# Study Notes: A Three-Helix Minibinder Against a DUF433 Domain-Containing Protein

The target is a DUF433 domain-containing protein, and the binder is a minibinder of 84 residues. Every structure and every outcome here comes from computation; nobody has made these proteins or tested them in the laboratory.

Target sequence: MNATCDHIQFDEQGIPFIAGTKIKVVEIIVEYLAYAWSPEEIHFQHPNLSLGQIHTALAYYWDNQEKMDAEIKNRIEKIDKLNNKHSNLKLNKKFSFEKTS

Starting design: SKSSEKRIVKRAQLVFLAAEEQSERASESSSSSSSSSSASEREKYAKHFLAALKKLEEEFKSTDNEDVKEYLSYYIQQIKKILQ

Modelled complex:
Amino acid sequence: MNATCDHIQFDEQGIPFIAGTKIKVVEIIVEYLAYAWSPEEIHFQHPNLSLGQIHTALAYYWDNQEKMDAEIKNRIEKIDKLNNKHSNLKLNKKFSFEKTS
Amino acid sequence: SKSSEKRIVKRAQLVFLAAEEQSERASESSSSSSSSSSASEREKYAKHFLAALKKLEEEFKSTDNEDVKEYLSYYIQQIKKILQ
């Protein structure tokens, strides 16, 4: 009966994903933060997701912001390490991802 | 203080991460399914990197800081190579 509250499920490692898909919540949040997309734009980019699923993912982010910001930081640090192989850009060390102060 | 340059760099990191994660997802589909989704995967792959490229080029034009421009230029070049 109460299906709308079950849009978010967790895998065996506790990683939240959108029920019925392989899309992790963090993937939606990264797009949201990167592009400043509205829920309607996220829906346009992911037509297989409902607005209910998208709004639930956004609400989950704000309710769990500290944990999700840390996960995003970890993912960015992995990318920054890979990119350091191609350059001696001192900016990668100066501009590593940080939480909003 | 937290300058607009730091905010621009954070967004560029997020933009590239978004594109990389979609690239990994598309690559997984391609390796598991040979023919049924190949055109769709390339379109989805290119779409995400084109969005990232557009955003990073906007940020590049919006800043006068040469260190930030250098940071953005690296990612812009990487995306252009991927889109080749």
């Amino acid at each position: 009966m109460n299906a709308t509250c079950d849009h978010i499920q967790f895998d065996e490692q506790g990683i939240p994903f959108i029920a019925g898909t392989k899309i992790k919540v963090v993937e939606i949040i990264v797009e949201y933060l990167a592009y400043a997309w509205s829920p309607e734009e996220i829906h346009f980019q992911h037509p297989n997701l409902s607005l209910g699923q998208i709004h639930t993912a956004l609400a989950y982010y704000w309710d769990n912001q500290e944990k999700m910001d840390a996960e995003i930081k970890n993912r960015i640090e992995k990318i920054d390490k890979l990119n350091n192989k191609h350059s001696n850009l001192k900016l990668n060390k100066k501009f590593s991802f940080e939480k909003t102060s | 203080s937290k300058s607009s340059e730091k905010r621009i760099v954070k967004r560029a990191q997020l933009v590239f991460l978004a594109a990389e994660e979609q690239s990994e997802r598309a690559s997984e589909s391609s390796s598991s399914s040979s023919s049924s989704s190949s055109a769709s995967e390339r379109e989805k792959y290119a779409k995400h990197f084109l969005a990232a490229l557009k955003k990073l080029e906007e940020e590049f034009k919006s800043t006068d800081n040469e260190d930030v421009k250098e940071y953005l230029s690296y990612y812009i070049q990487q995306i252009k190579k991927i889109l080749q």

The starting design leans on the target mainly through its helix 1. There, binder L14 and L17 pack among target L33, A34, V30, R75, I76 and I79, while binder V15 and A18 meet target Y35. Polar contacts surround this greasy strip: binder R11 hydrogen-bonds to the backbone of target L33 and A34, binder Q13 to target D80, and binder Q22 to target E31. Binder E21 pairs with target R75 but sits close to target E27, which has the same charge, and binder R25 forms a salt bridge with that E27. Helix 2 adds K55 against target Y35. On helix 3, binder E70 and Y71 pack on target L91, Y74 on target S87 and L89, and Y75 hydrogen-bonds to target D80. In each question below, a candidate is compared with the parent, the best design so far.

1. The candidate carries the mutations A18W and R25H, both on binder helix 1. Does a large aromatic side chain at 18, with histidine at 25, suit this surface? Prediction: the modelled interaction gets weaker, and the parent stays. In the parent, small A18 packs on target Y35, while R25 pairs with target E27 and packs on target I23. The candidate has no reliably modelled placement, so its new contacts cannot be read. Tryptophan's bulk may be too much beside Y35, but the two mutations are not separated.

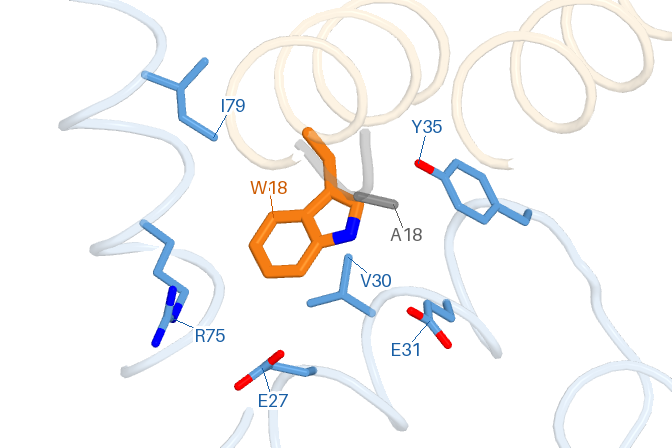
Close-up of A18W, with the old side chain gray, the new one orange and target residues E27, V30, E31, Y35, R75 and I79 blue. Here and below, any dashes link polar atoms that lie close in one sampled model; the text counts only contacts that most of the models share.

2. The next candidate combines K10V and Q13H, again on helix 1. Can these positions take a greasy side chain and a ring? Prediction: the predicted effect is negative, so the parent is kept. Binder K10 only grazes target F97, whereas Q13 packs on target I76 and F97 and hydrogen-bonds to target D80. Once more the model gives no dependable placement, and the contacts cannot say which mutation matters more.

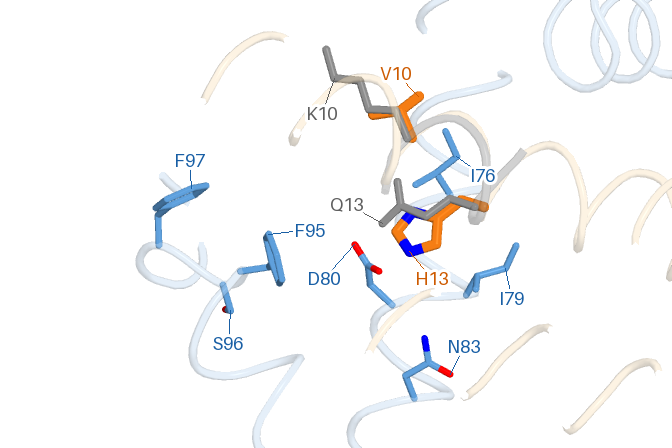
Close-up of Q13H and K10V, with target residues I76, I79, D80, N83, F95, S96 and F97.

3. Here Q13E on helix 1 is joined by A51G on helix 2. What happens when position 13 gains a negative charge? Prediction: the modelled interface holds about level, and the parent is not replaced. E13 still packs on target I76 but loses F97 and the hydrogen bond to D80, as might be expected when one acid faces another. A51 had only a slight touch on target Y35, and G51 has none. Binder H48 gains a hydrogen bond to target Q45, while K55 lets go of Y35; these shifts may roughly cancel.

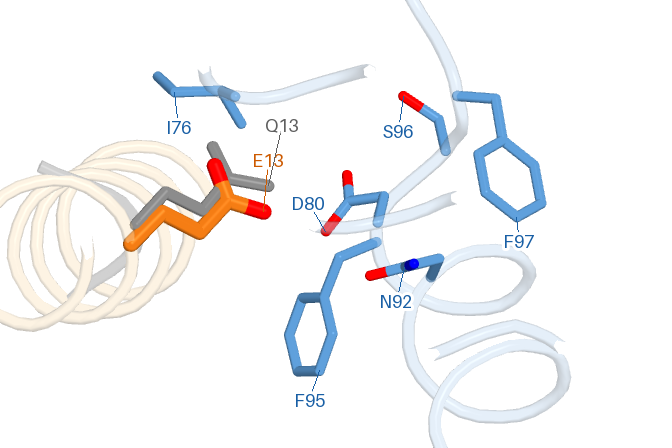
Close-up of Q13E, with target residues I76, D80, N92, F95, S96 and F97.

4. This candidate removes two charges from helix 1 with E21Q and R25L. Is the strip near target E27 better off neutral? Prediction: the modelled interaction is essentially unchanged, and the parent remains. Q21 gives up the salt bridge with target R75 but packs on target E27 and V30. L25 loses the salt bridge with E27 and merely brushes that residue. A plausible reading is that relief at 21 offsets the loss at 25, though the pair cannot prove it.

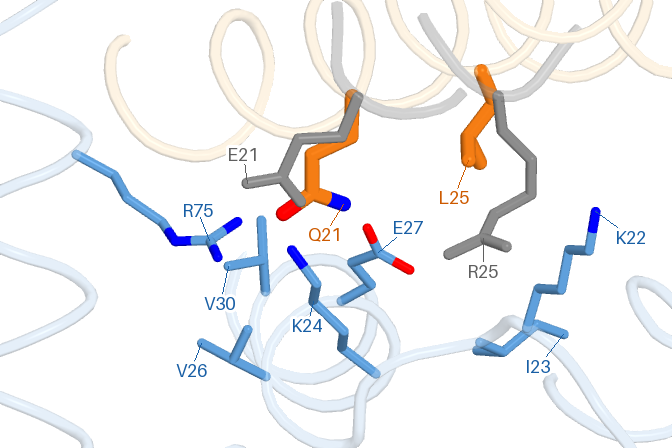
Close-up of E21Q and R25L, with target residues K22, I23, K24, V26, E27, V30 and R75.

5. Now K6A on helix 1 is paired with Y71D on helix 3. Can the binder do without the tyrosine that packs on target L91? Prediction: the modelled interface improves, and this candidate becomes the parent. K6 has no steady contact before or after, and D71 has none in the new pose. The binder shifts, however: R25 now pairs with target E31, E21 packs on target E27, and Y45 on helix 2 reaches target W37. Contacts from V9 and R11 are lost in exchange. The gain goes with the new pose, and neither mutation can claim it alone.

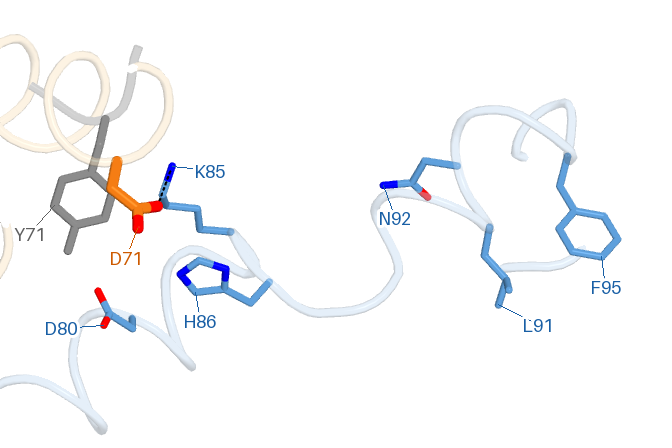
Close-up of Y71D, with target residues D80, K85, H86, L91, N92 and F95.

6. A18N on helix 1 comes with H48Y on helix 2. Will a polar side chain at 18 and a larger ring at 48 hold the pose? Prediction: the modelled interface deteriorates badly, and the parent stays. A18 had packed on target Y35; N18 only skims V30, E31 and Y35. H48 had hydrogen-bonded to target W37, E41 and Q45, and Y48 keeps just a glancing contact with Y35. Losing that polar cluster probably hurts, although the whole pose also moves.

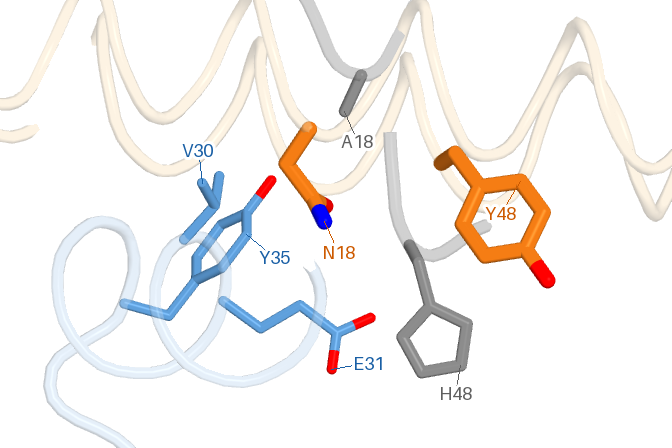
Close-up of H48Y and A18N, the old binder laid onto the new pose, with target residues V30, E31 and Y35.

7. Two rings enter helix 1 through E21F and R25Y. Does more aromatic surface help here? Prediction: the predicted effect is strongly negative, and the parent is retained. F21 packs widely, on target V26, E27, V30 and R75. Yet Y25 gives up the salt bridge with target E31 and the packing on target H46, and A18 and Y45 lose their contacts with Y35 and W37. The missing positive charge at 25 may contribute, but the shifted pose clouds the cause.

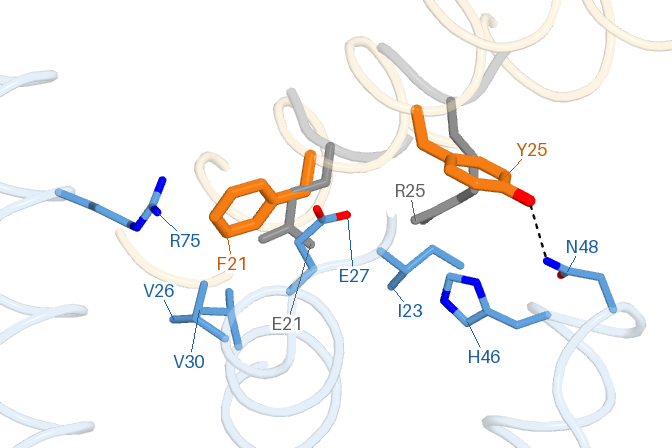
Close-up of E21F and R25Y, with target residues I23, V26, E27, V30, H46, N48 and R75.

8. A single mutation, Y74W, enlarges a ring on helix 3. Is bigger better at this edge? Prediction: the modelled interaction gets weaker, so the parent stands. Y74 packs on target N83; W74 does the same and adds target K85. The contacts therefore do not explain the result, which does belong to this mutation alone.

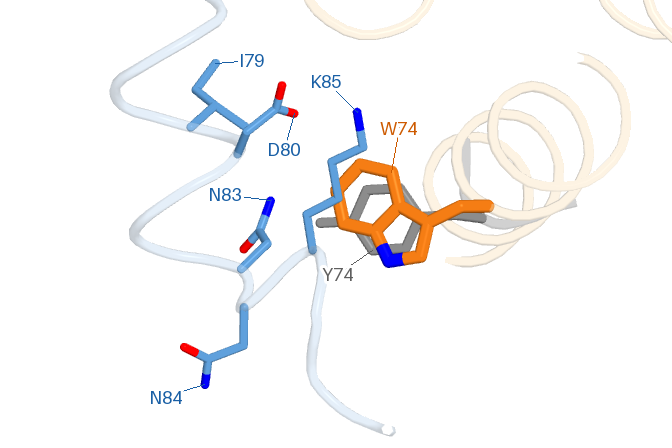
Close-up of Y74W, with target residues I79, D80, N83, N84 and K85.

9. E21M and R25Q put a flexible greasy side chain and a neutral polar one on helix 1. Do they serve better than the two charges? Prediction: the modelled interface deteriorates, and the parent is unchanged. M21 spreads over target V26, E27 and V30, but Q25 has lost the salt bridge with target E31 and only brushes K22 and E27. As in trial 7, wider packing at 21 arrives together with a lost charge at 25 and a moved pose, so blame cannot be assigned.

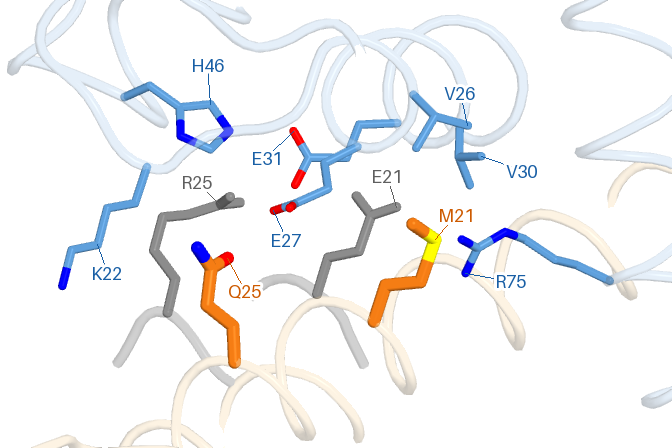
Close-up of E21M and R25Q, with target residues K22, V26, E27, V30, E31, H46 and R75.

10. Q22T on helix 1 is joined by Y75F on helix 3. How much does the hydroxyl of Y75 matter? Prediction: the predicted effect is strongly negative, and the parent holds. Y75 hydrogen-bonds to target D80; F75, which has no hydroxyl, packs on target H86 and L89 instead. Q22 had only a light touch on target E31, and T22 has no steady contact. The lost hydrogen bond is a likely factor, but the pose shifts and binder H48 also loses its bond to target W37.

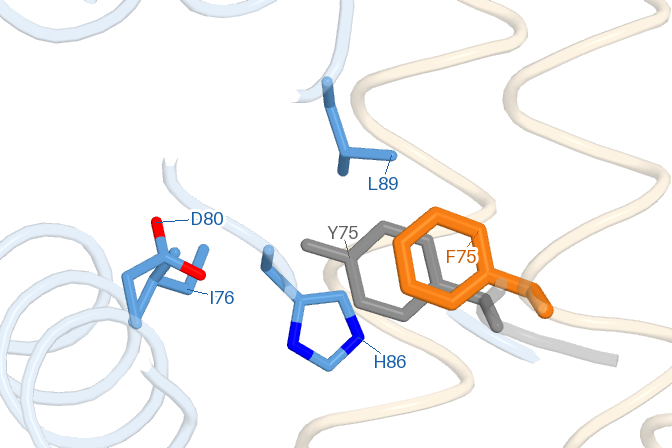
Close-up of Y75F, with target residues I76, D80, H86 and L89.

11. S62A stands alone, near the end of helix 2. Can a residue away from the target matter? Prediction: the modelled interaction gets stronger, and this candidate is the new parent. Neither S62 nor A62 has a steady target contact. The one listed change is that binder L14 now packs on target I72. Alanine favors helices, which might help the binder hold its shape, but the contacts do not show this.

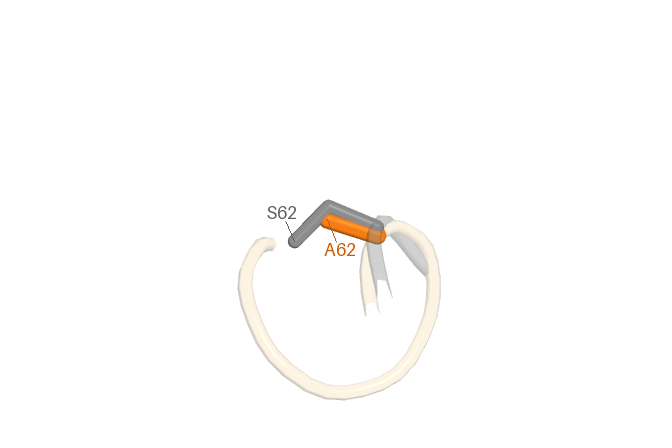
Close-up of S62A, the old binder laid onto the new pose, with no target residue near enough to be drawn.

12. L17E on helix 1 comes with A52V on helix 2. Can the middle of the greasy strip accept a charge? Prediction: the modelled interface deteriorates sharply, and the parent remains. L17 packs on target V30, R75 and I76, while A52 packs on target Y35. The candidate has no trustworthy pose. Placing an acid among greasy neighbors is a probable cause, though A52V is not ruled out.

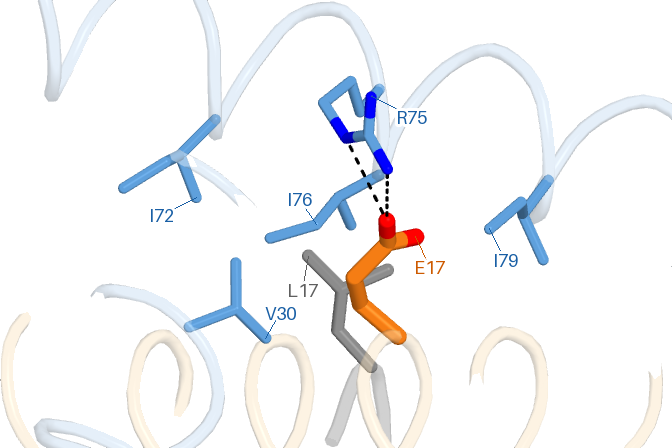
Close-up of L17E, with target residues V30, I72, R75, I76 and I79.

13. A52E is tried by itself on helix 2. Does a longer, charged side chain work beside target Y35? Prediction: the predicted effect is strongly negative, and the parent is kept. E52 still packs on Y35, so the local contact survives. Elsewhere, binder L14 loses target I72, E41 loses target F44, and K44 loses target E41, while E21 gains a salt bridge with R75. Those losses may matter, but the contact at 52 offers no explanation.

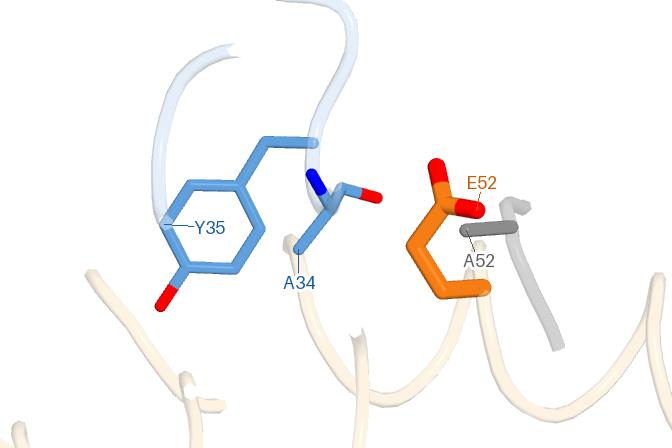
Close-up of A52E, with target residues A34 and Y35.

14. E21I on helix 1 is combined with D64K in a loop. What if position 21 turns greasy while R25 is left alone? Prediction: the modelled interface improves, and the candidate becomes the parent. I21 keeps the packing on target E27 and V30 that E21 had, and no longer sets a negative charge near target E31. Easing that repulsion is a reasonable explanation. Position 64 has no steady contact before or after, so any part it plays is hidden.

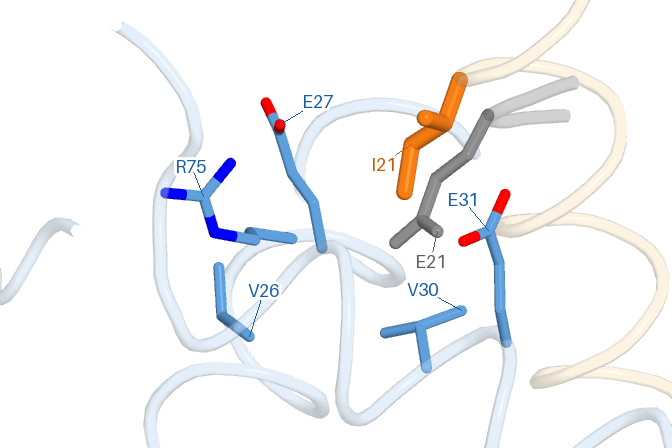
Close-up of E21I, with target residues V26, E27, V30, E31 and R75.

15. A52E returns, now with F49L beside it on helix 2. Does the new setting change its fate? Prediction: the modelled interaction gets stronger, and this candidate takes over as the parent. E52 again packs on target Y35, whereas L49 only grazes the ring that F49 had packed on. Binder Q22 now hydrogen-bonds to target E31 and Y35, while Y45 loses its contacts with Y35. The smaller side chain at 49 may make room, but the parent also differs from the one in trial 13, so F49L cannot take sole credit.

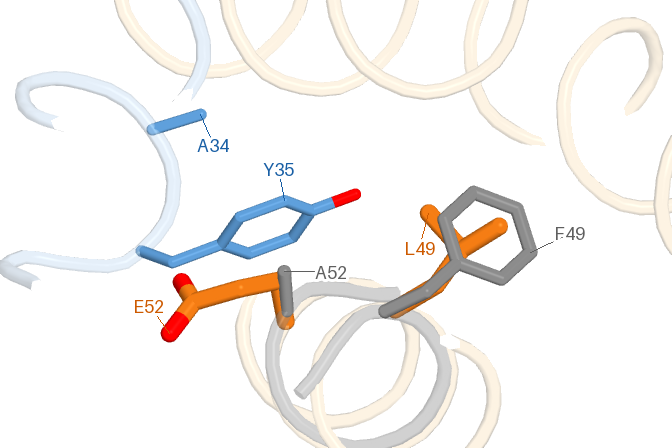
Close-up of A52E and F49L, the old binder laid onto the new pose, with target residues A34 and Y35.

16. S40R on helix 2 and L83I on helix 3 both lie away from the interface. Do they change anything? Prediction: the predicted effect is close to neutral, and the parent stays. Neither position has a steady target contact before or after. Binder Y45 regains target W37 and Q78 gains a hydrogen bond to target N83, with no clear overall benefit.

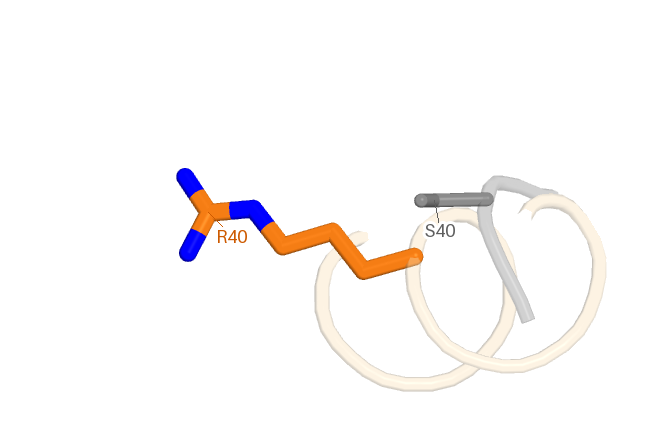
Close-up of S40R, with no target residue near enough to be drawn.

17. Q22A on helix 1 is joined by K44M on helix 2. Can two polar contacts be traded for plainer side chains? Prediction: the modelled interaction gets weaker, and the parent is not replaced. Q22 loses its hydrogen bonds to target E31 and Y35, and K44 loses its contacts with target F44 and Q45; neither replacement has a steady contact. Binder H48 also lets go of target W37 and E41. Lost polarity fits the result, but the shares of the two mutations are unknown.

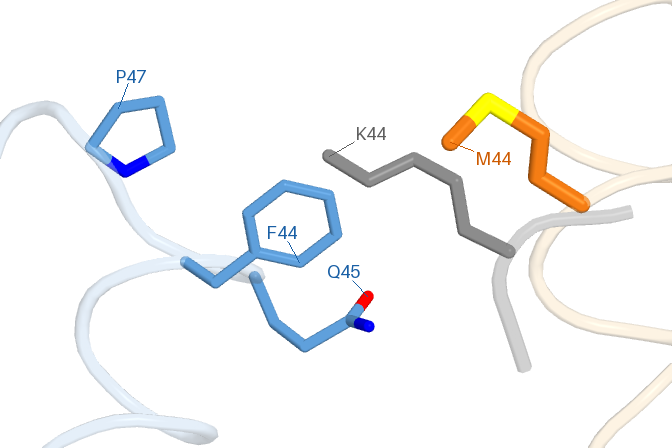
Close-up of K44M, with target residues F44, Q45 and P47.

The best design overall is the candidate from trial 15. It carries K6A, E21I, F49L, A52E, S62A, D64K and Y71D, and its modelled interface is far better than that of the starting design.

Final design: SKSSEARIVKRAQLVFLAAEIQSERASESSSSSSSSSSASEREKYAKHLLAELKKLEEEFKATKNEDVKEDLSYYIQQIKKILQ

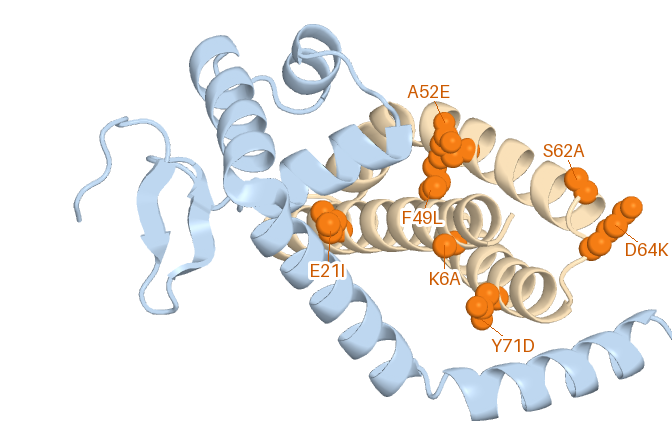
The whole final complex, with the target pale blue, the binder pale orange, and side chains that differ from the start shown as orange spheres.

What does this target want from a binder? The predictions favor a greasy strip on helix 1, with L14 and L17 against target V30, L33, A34, R75 and I76, and no acid at 17. Position 18 seems to want something small beside target Y35, since neither tryptophan nor asparagine helped, though each came with a partner. At 21, isoleucine suits the surface near E27 and V30; wider packing by phenylalanine or methionine did not pay, but R25 changed each time as well. Keeping R25 looks prudent: it faces the acids E27 and E31, and no replacement brought a gain.

Polar side chains appear to matter around this strip. The predictions favor glutamine at 22 for E31 and Y35, lysine at 44 for F44 and Q45, and histidine at 48 for W37 and E41, all judged from paired mutations. On helix 3, tyrosine is favored at 74 over tryptophan, and at 75 its hydroxyl can reach D80. D71 forms a salt bridge with target K85 in the final model, a sensible match of charges. Glutamate at 52 calls for caution, because its predicted effect depends on the rest of the design. Above all, more contact is not always better: several candidates that packed more widely were still predicted to bind less well.